Minibinder design review: the Obg domain of GTPase Obg

Target, the Obg domain of GTPase Obg from Cytophaga hutchinsonii: SNFIDYVKVCCRSGKGGAGAVHFRKEKHTPLGGPDGGNGGRGGHIILRGNVQLWTLLHLKYTKHIMAEDGERGGTNRASGAQGKDQIVEVPLGTIARDPETGEKIAEITEDGQEIILIPAGRGGLGNEQFKTSTNQAPHYAQPGEPGIEAWVILELKVL

Starting design, a 65-residue minibinder: DEEEIRERAIKIQRRLLNKVVEILDKLEENGIEVSDSEIFAINLALSSIAKSLEEKALEIAKQNQ

Predicted starting complex, target first:
Amino acid sequence: SNFIDYVKVCCRSGKGGAGAVHFRKEKHTPLGGPDGGNGGRGGHIILRGNVQLWTLLHLKYTKHIMAEDGERGGTNRASGAQGKDQIVEVPLGTIARDPETGEKIAEITEDGQEIILIPAGRGGLGNEQFKTSTNQAPHYAQPGEPGIEAWVILELKVL
Amino acid sequence: DEEEIRERAIKIQRRLLNKVVEILDKLEENGIEVSDSEIFAINLALSSIAKSLEEKALEIAKQNQ
């Protein structure tokens, strides 16, 4: 029987944080130069091999696998914090597949091997990044890139 | 022979796993939630037992040579 050698999980990577719109306080000037920082990257969904695991039992009952979103950019060019990656540990010999195409996405063969299963969204650029000679005070910043939500099949080859 | 002993050890391992899943399925059906960390710990315990059974089966097979 192939009882727990096959699971289908819903994974969602973190979205990037938005870039900030902010301006420095300067003497005798109503608006200083732009200093909005970039948003942080969201967290990846990462597949990691673990030699101590025999089965995919721990994933059979998992409702949703979600990584943390990145934080918004700050003032004084401060970057937003990166969202925490979500580590999904699997036995050696685990294969990840796209349920729609059946295509193999990844294979884990070594203990501690890590592969990005679902990439995170990028942080958005802060307004400082848009300063030009003809626009010294941009009042806009990029939003963060959305994360990706996808179903993934994880299967373990039986010996 | 070695192959037969190993196959019997694998059969025991699978019966144990089936029983654990039956219990977990019944708990879920009754709205009793077992945490992800608890299930992960159960998986590690089962893996340790399975390794020990394989090691013992190999020892028995070598004694019968």
């Amino acid at each position: 029987s192939n009882f727990i050698d096959y699971v289908k999980v819903c994974c969602r990577s973190g979205k990037g944080g938005a870039g900030a719109v902010h301006f420095r306080k300067e003497k005798h000037t109503p608006l200083g130069g732009p200093d909005g920082g970039n948003g942080g990257r969201g967290g990846h969904i990462i597949l990691r091999g673990n030699v101590q695991l025999w089965t995919l039992l721990h994933l059979k009952y998992t409702k949703h696998i979600m990584a943390e979103d990145g934080e918004r950019g700050g003032t004084n060019r401060a970057s937003g914090a990166q969202g925490k990656d979500q580590i999904v540990e699997v036995p050696l010999g685990t294969i990840a597949r796209d349920p729609e195409t059946g295509e193999k996405i990844a294979e884990i063969t070594e203990d501690g091997q890590e592969i990005i299963l679902i990439p995170a969204g990028r942080g958005g650029l802060g307004n400082e990044q848009f300063k030009t000679s003809t626009n010294q005070a941009p009042h806009y910043a990029q939003p963060g890139e959305p994360g990706i939500e996808a179903w993934v099949i994880l299967e373990l080859k039986v010996l | 022979d070695e192959e037969e002993i190993r196959e019997r050890a694998i059969k025991i391992q699978r019966r144990l796993l089936n029983k654990v899943v039956e219990i977990l399925d019944k708990l879920e059906e009754n709205g009793i939630e077992v945490s992800d960390s608890e299930i992960f710990a159960i998986n590690l315990a089962l893996s340790s037992i399975a390794k020990s059974l394989e090691e013992k089966a190999l020892e028995i097979a070598k004694q019968n040579q």

The site centers on the target's stretch from Gln52 to Tyr61, mostly loop, with Leu57, His58 and Lys60 in a helical segment. Phe3 and Ile4 near the N-terminus and the strand residue Glu89 also take part. The binder meets this surface with two helices. On the first, Leu17 and Val21 lie against target Phe3 and Ile4, while Val21, Leu24 and Asp25 gather around target Tyr61. On the second, Ile39, Phe40, Asn43, Leu44, Ser47 and Ala50 form a track running from target Tyr61 and His58 to Trp54, with Asn43 and Ser47 supplying hydrogen bonds.

All structures and binding changes here come from a computer model's assessment of predicted interfaces, and none is measured. Each variant is built on and compared with the baseline, the best design up to that point. Mutations always refer to the binder.

Variant 1. L24E is predicted to weaken binding sharply. In the baseline, Leu24 on the first helix rests against the ring of target Tyr61. With glutamate there, the model cannot place the binder reliably, so the new contacts are unknown. The likely cause is that a carboxylate is costly to shield from water and makes a poor substitute for a hydrocarbon surface beside an aromatic ring.

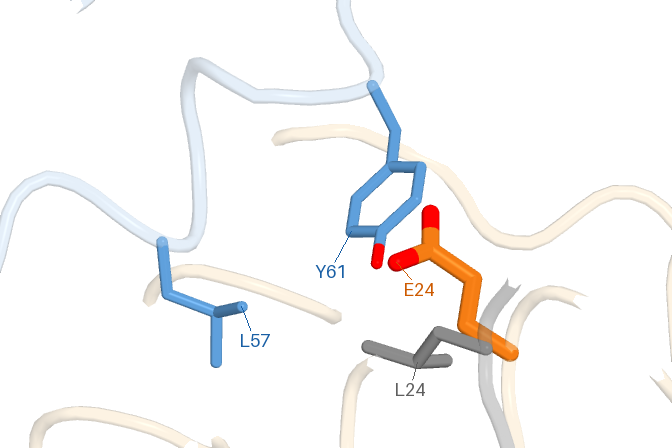
L24E, overlaid on the baseline pose near target Leu57 and Tyr61, with the old side chain in gray, the new one in orange and target residues in blue. The close-ups each come from a single predicted structure, whose polar contacts are dashed; only those that persist from model to model count as bonds in the text.

Variant 2. K11E/L24I leaves predicted binding essentially unchanged. Position 11, on the first helix, has no stable contact with the target as either lysine or glutamate. Ile24 keeps the contact with target Tyr61, as might be expected of another hydrophobic side chain of the same size. Nearby, binder Val21 loses its contact with target Ile4 and its backbone hydrogen bond to Tyr61, at no evident net cost. Neither mutation is kept.

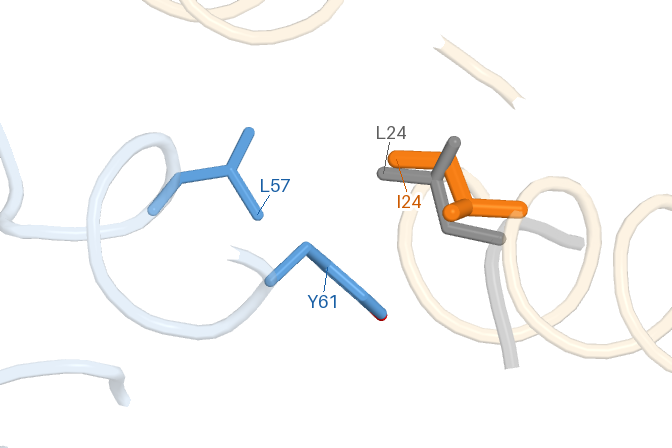
L24I beside target Leu57 and Tyr61.

Variant 3. With D25A/F40Y, predicted binding is reduced. Baseline Asp25 hydrogen-bonds to target Tyr61, and Phe40 on the second helix sits against target Leu53, His58 and Glu89. Alanine cannot make that side-chain hydrogen bond, and tyrosine adds a hydroxyl that must be accommodated. The variant's pose is uncertain, and either change could be responsible.

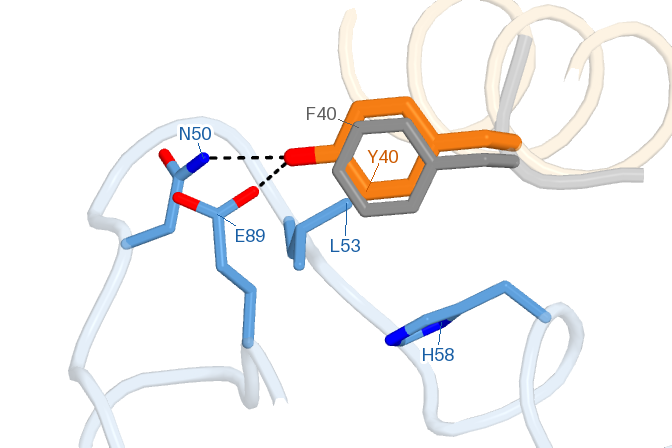
F40Y among target Asn50, Leu53, His58 and Glu89.

Variant 4. I10R/L17Y is predicted to strengthen binding. Both positions are on the first helix. Leu17 contacts target Phe3 and Ile4, whereas Tyr17 gives up Ile4, keeps Phe3, reaches Trp54, Thr55 and Leu57, and hydrogen-bonds to Asp5. Tyrosine seems suited to this mixed surface, with a ring to cover nonpolar atoms and a hydroxyl to meet the carboxylate. Ile10 has no lasting contact, and the longer Arg10 just grazes target Ser1 and Leu159. Binder Val21 also loses touch with target Ile4. The contacts point toward Tyr17, but the two mutations are not separated, and both enter the baseline.

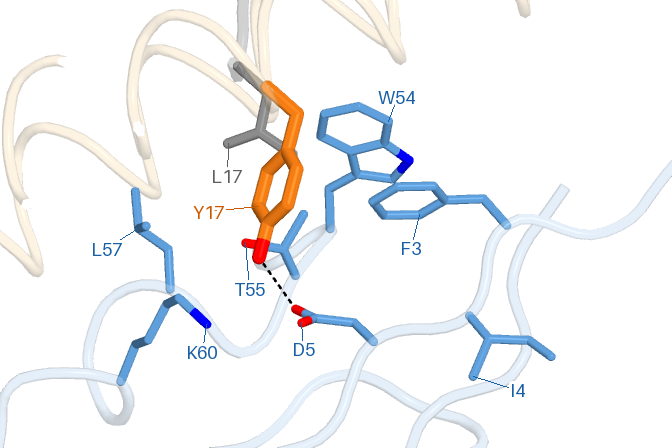
L17Y with target Phe3, Ile4, Asp5, Trp54, Thr55, Leu57 and Lys60.

Variant 5. Predicted binding is improved by E54F. Binder position 54, on the second helix, makes no consistent contact with the target before or after the change, so direct packing does not explain the gain. The differences appear elsewhere. Arg10 gains a hydrogen bond to the backbone of target Leu159, Tyr17 settles against Asp5, and Asn43 against Thr55, while binder Gln13 and Tyr17 lose contact with target Trp54. A small shift in how the binder sits is one possible reading. Phe54 is carried forward.

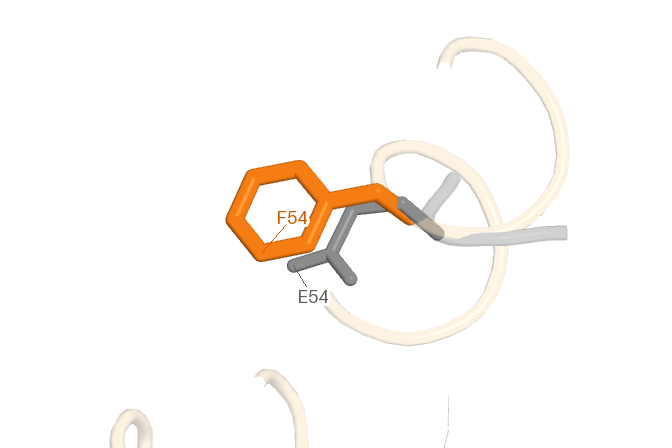
E54F, with no target residue near enough to be drawn.

Variant 6. Y17F/D25H brings a large reduction in predicted binding. Phe17 still lies against target Thr55 and Leu57, but without the hydroxyl it loses both the hydrogen bond and the packing with Asp5. His25 only brushes target Tyr61, where Asp25 makes a hydrogen bond, and binder Leu24 loses a contact with target Leu57. The first helix thus gives up two polar links at once. That plausibly accounts for the drop, although their separate shares are unknown.

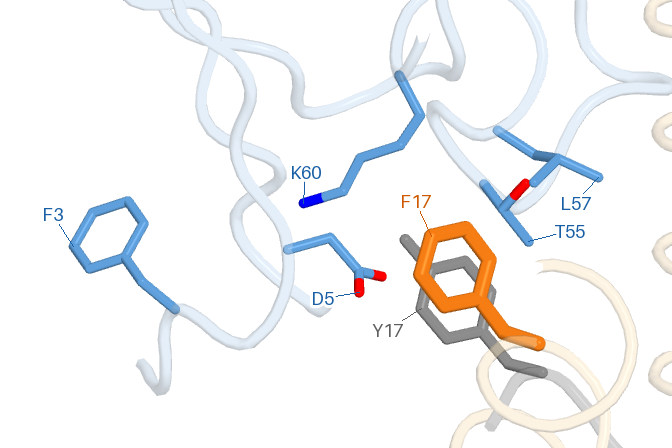
Y17F with target Phe3, Asp5, Thr55, Leu57 and Lys60.

Variant 7. L24I, this time alone, leaves predicted binding about the same. In the current baseline Leu24 touches both target Leu57 and Tyr61, and isoleucine does likewise. Taken with the glutamate result, this suggests that the position needs hydrophobic character but tolerates a change in branching. The baseline keeps leucine.

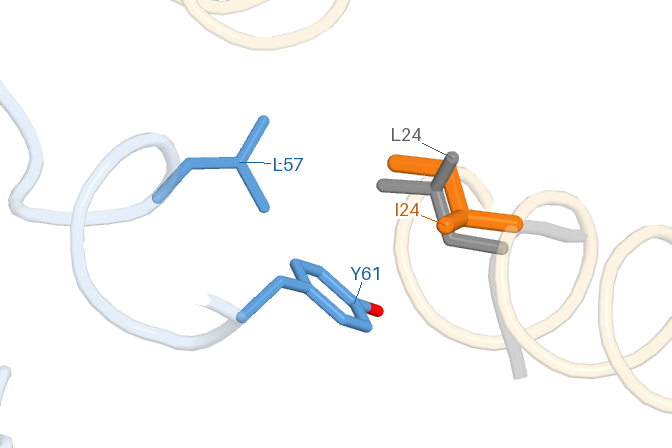
L24I as a single mutation, next to target Leu57 and Tyr61.

Variant 8. R14V/N43L is predicted to weaken binding severely. Arg14 on the first helix makes only a marginal contact with target Ile4. Asn43 sits in the middle of the second helix's track, touching target Leu53, Thr55 and Leu57 and hydrogen-bonding to His58 and to both the backbone and side chain of Thr55. Leucine is similar in size but can make none of these side-chain bonds, and could leave the target's polar groups covered and unpaired. No dependable pose emerges. N43L is the more likely cause, though it is not tested alone.

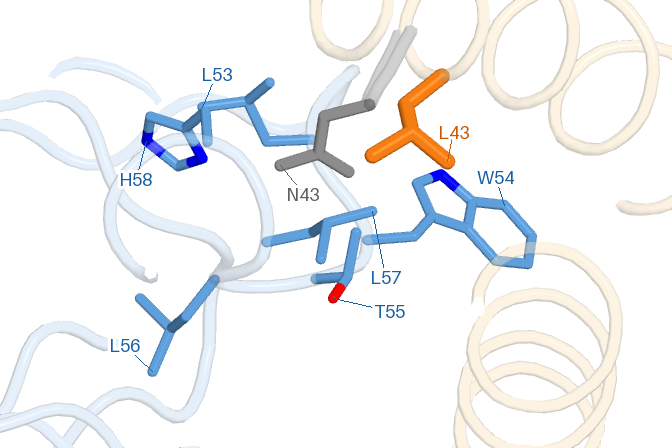
N43L beside target Leu53, Trp54, Thr55, Leu56, Leu57 and His58.

Variant 9. L24I/A50I is predicted to strengthen binding. Ile24 again reproduces leucine's contacts with target Leu57 and Tyr61. On the second helix, Ile50 lies against target Trp54 as Ala50 does, but offers the broad indole ring more nonpolar surface. Binder Leu46 also gains a contact with target Thr55. Since L24I alone is neutral on this same baseline, the gain most likely comes from A50I. Both mutations join the baseline.

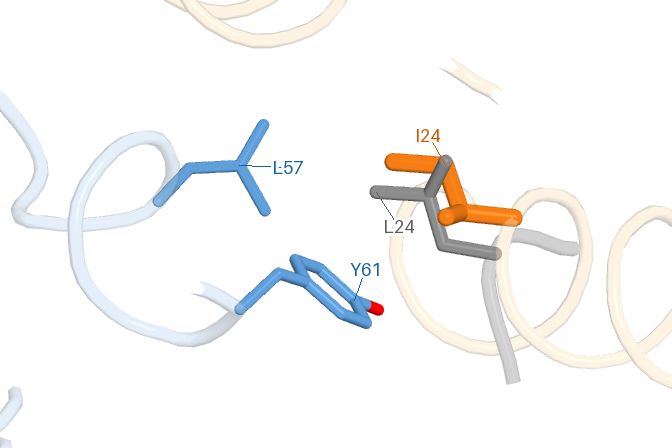
L24I in the L24I/A50I variant, with target Leu57 and Tyr61.

Variant 10. For I39Q/L44N, predicted binding is greatly reduced. Both positions are on the second helix, where baseline Ile39 nestles against target Leu57, His58 and Tyr61, and Leu44 covers Leu53. The variant puts polar amides at both sites, and the model finds no trustworthy arrangement for the complex. Loss of hydrophobic packing is the natural inference, but it cannot be assigned to one position.

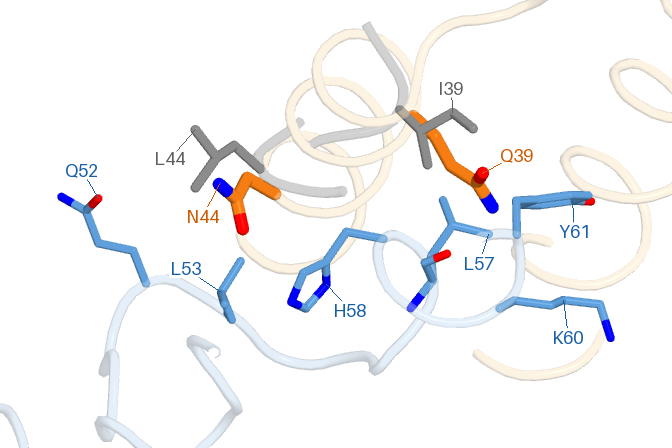
I39Q and L44N, overlaid on the baseline pose, with target Gln52, Leu53, Leu57, His58, Lys60 and Tyr61.

Variant 11. E28K makes no appreciable difference to predicted binding. Glu28, toward the end of the first helix, only skims target Tyr61, while Lys28 makes a fuller contact with it. Neither that contact nor the reversed charge changes the outcome, probably because the position lies at the rim of the interface, open to water. The mutation is not retained.

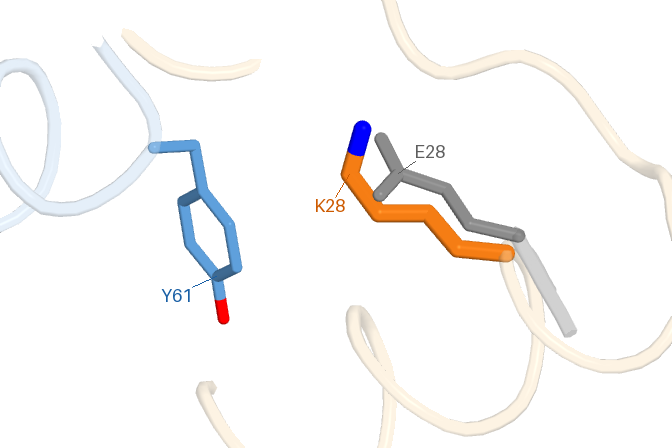
E28K next to target Tyr61.

Variant 12. R10V/S47W is predicted to weaken binding substantially. Baseline Arg10 lies along target Val158 and hydrogen-bonds to the backbone of Leu159, a bond that valine's side chain cannot make. Ser47 on the second helix fits against target Leu53 and Trp54 and hydrogen-bonds to the Trp54 backbone. Tryptophan is probably too bulky for a spot so near the target's main chain. The pose is too uncertain to confirm a clash, and both mutations may contribute.

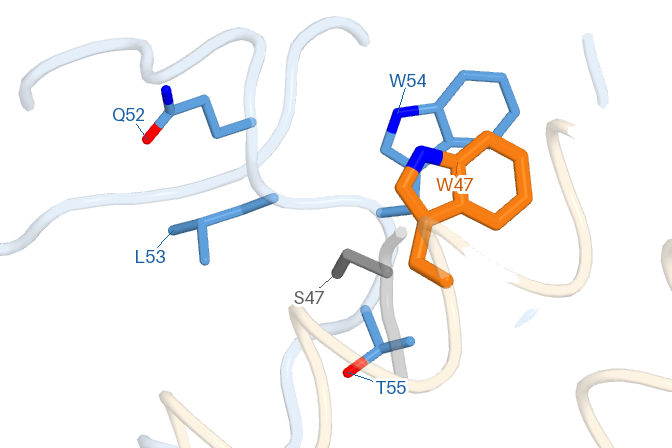
S47W, overlaid on the baseline pose, with target Gln52, Leu53, Trp54 and Thr55.

Variant 13. Predicted binding is effectively unchanged by K26S. Position 26 is on the first helix and engages the target with neither side chain. Elsewhere, binder Arg14 gains a contact with target Phe3 and binder Ile42 loses one with target Leu57, with no clear net effect. The baseline keeps Lys26.

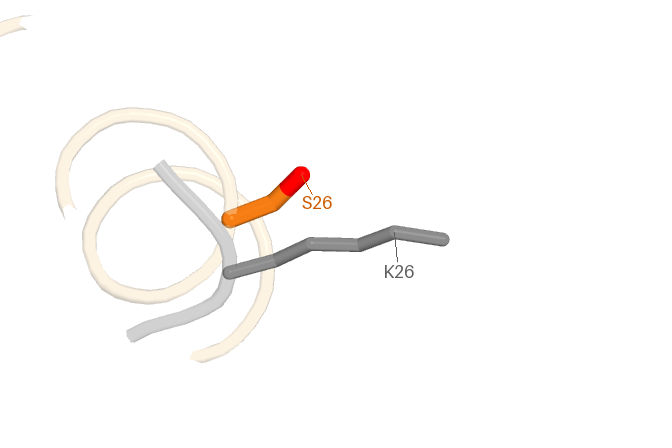
K26S, with no target residue within drawing range.

Variant 14. With E28M/S47V, predicted binding is strongly reduced. Glu28 has only its glancing contact with target Tyr61 to lose, and the position tolerates lysine, so suspicion falls mainly on S47V. Valine is far smaller than tryptophan, but it too lacks the hydroxyl with which Ser47 bonds to the target Trp54 backbone, and its branch adds bulk close to the helix. The model gives no reliable pose. Both variants at position 47 fit a need for a small polar residue, although each carries a second mutation.

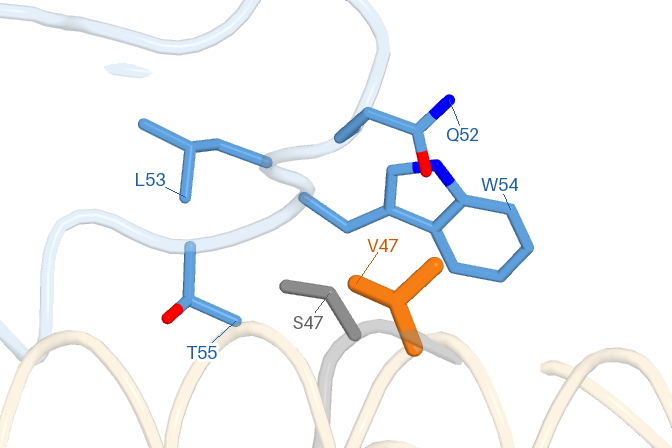
S47V with target Gln52, Leu53, Trp54 and Thr55.

Variant 15. F40Y/N43S is predicted to weaken binding. Tyr40 keeps phenylalanine's contacts with target Leu53 and His58 and adds a hydrogen bond to Glu89. Ser43 still hydrogen-bonds to Thr55 and His58 and touches Leu57 and His58, but it loses asparagine's bond to the Thr55 backbone and its packing against Leu53 and Thr55. Binder Ile39 loses contact with target Leu57, while binder Arg14 gains one with Phe3. Serine may be too short to do all that asparagine does. However, both variants containing Tyr40 fall below their baselines, so it may share the cost despite its extra bond.

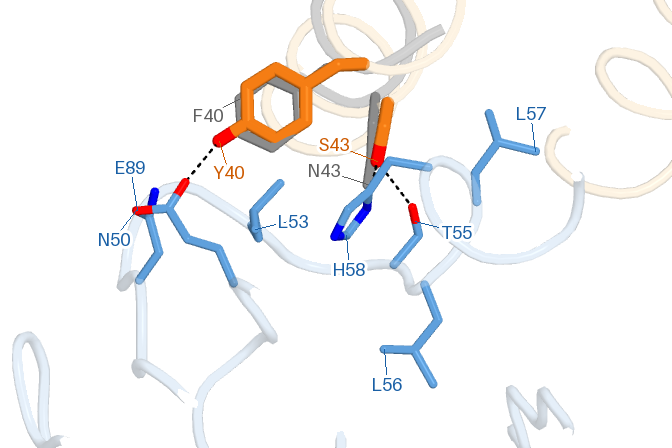
N43S and F40Y with target Asn50, Leu53, Thr55, Leu56, Leu57, His58 and Glu89.

Variant 16. D25L/F40N causes a steep fall in predicted binding. Leucine cannot replace the hydrogen bond from Asp25 to target Tyr61, and asparagine is a small, polar substitute for the Phe40 ring that covers target Leu53 and His58. The binder's placement becomes uncertain, and the two effects cannot be separated.

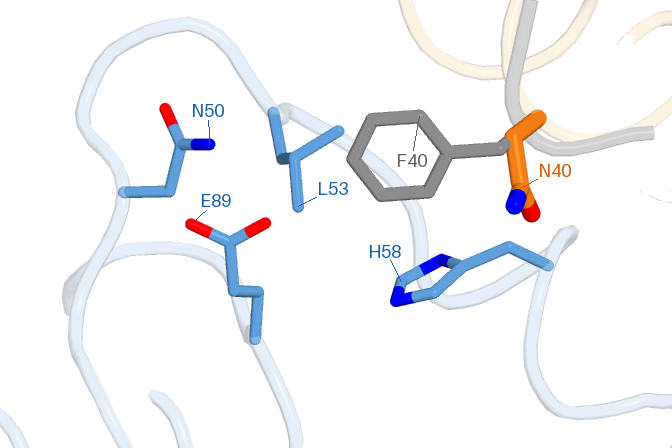
F40N, overlaid on the baseline pose, with target Asn50, Leu53, His58 and Glu89.

The best design overall is variant 9, which carries I10R/L17Y/L24I/A50I/E54F relative to the start. Its predicted binding is greatly improved over the starting design, and its interface is modelled with confidence. In this complex, binder Phe54 does reach target Trp54, joining Ser47, Ile50 and Lys51 around that residue.

Final design: DEEEIRERARKIQRRLYNKVVEIIDKLEENGIEVSDSEIFAINLALSSIIKSLFEKALEIAKQNQ

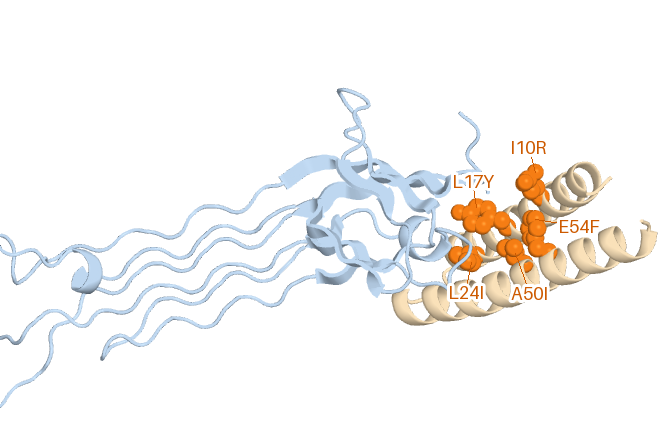
The whole final complex, with the target in pale blue, the binder in pale orange and the side chains that differ from the start as orange spheres.

For this target, the predictions favor hydrophobic coverage with a few precisely placed polar groups. Target Leu57 and Tyr61 suit aliphatic partners, with leucine or isoleucine at binder position 24 and isoleucine at 39, supported by Val20, Val21 and Ile42. Target Leu53 is covered by Phe40 and Leu44, and Trp54 appears to reward more nonpolar surface, as with Ile50. Phenylalanine is preferred to glutamate at binder position 54, though the reason is unclear.

The favored polar links run from binder Asn43 to target Thr55 and His58, from Ser47 to the Trp54 backbone, from Tyr17 to Asp5 and from Asp25 to Tyr61. Arg10 adds a peripheral bond to the Leu159 backbone. The evidence for these comes from paired mutations, so their individual worth is uncertain. Binder positions 11, 26 and 28 tolerate lysine-to-glutamate, lysine-to-serine and glutamate-to-lysine changes respectively, without predicted benefit.

The predictions argue against a carboxylate at position 24, polar amides at 39, 40 and 44, bulky or nonpolar residues at 47, and replacements at 17, 25 or 43 that give up existing hydrogen bonds. They also caution that a new contact, such as Lys28 against target Tyr61 or Tyr40 bonded to Glu89, does not by itself mean stronger predicted binding.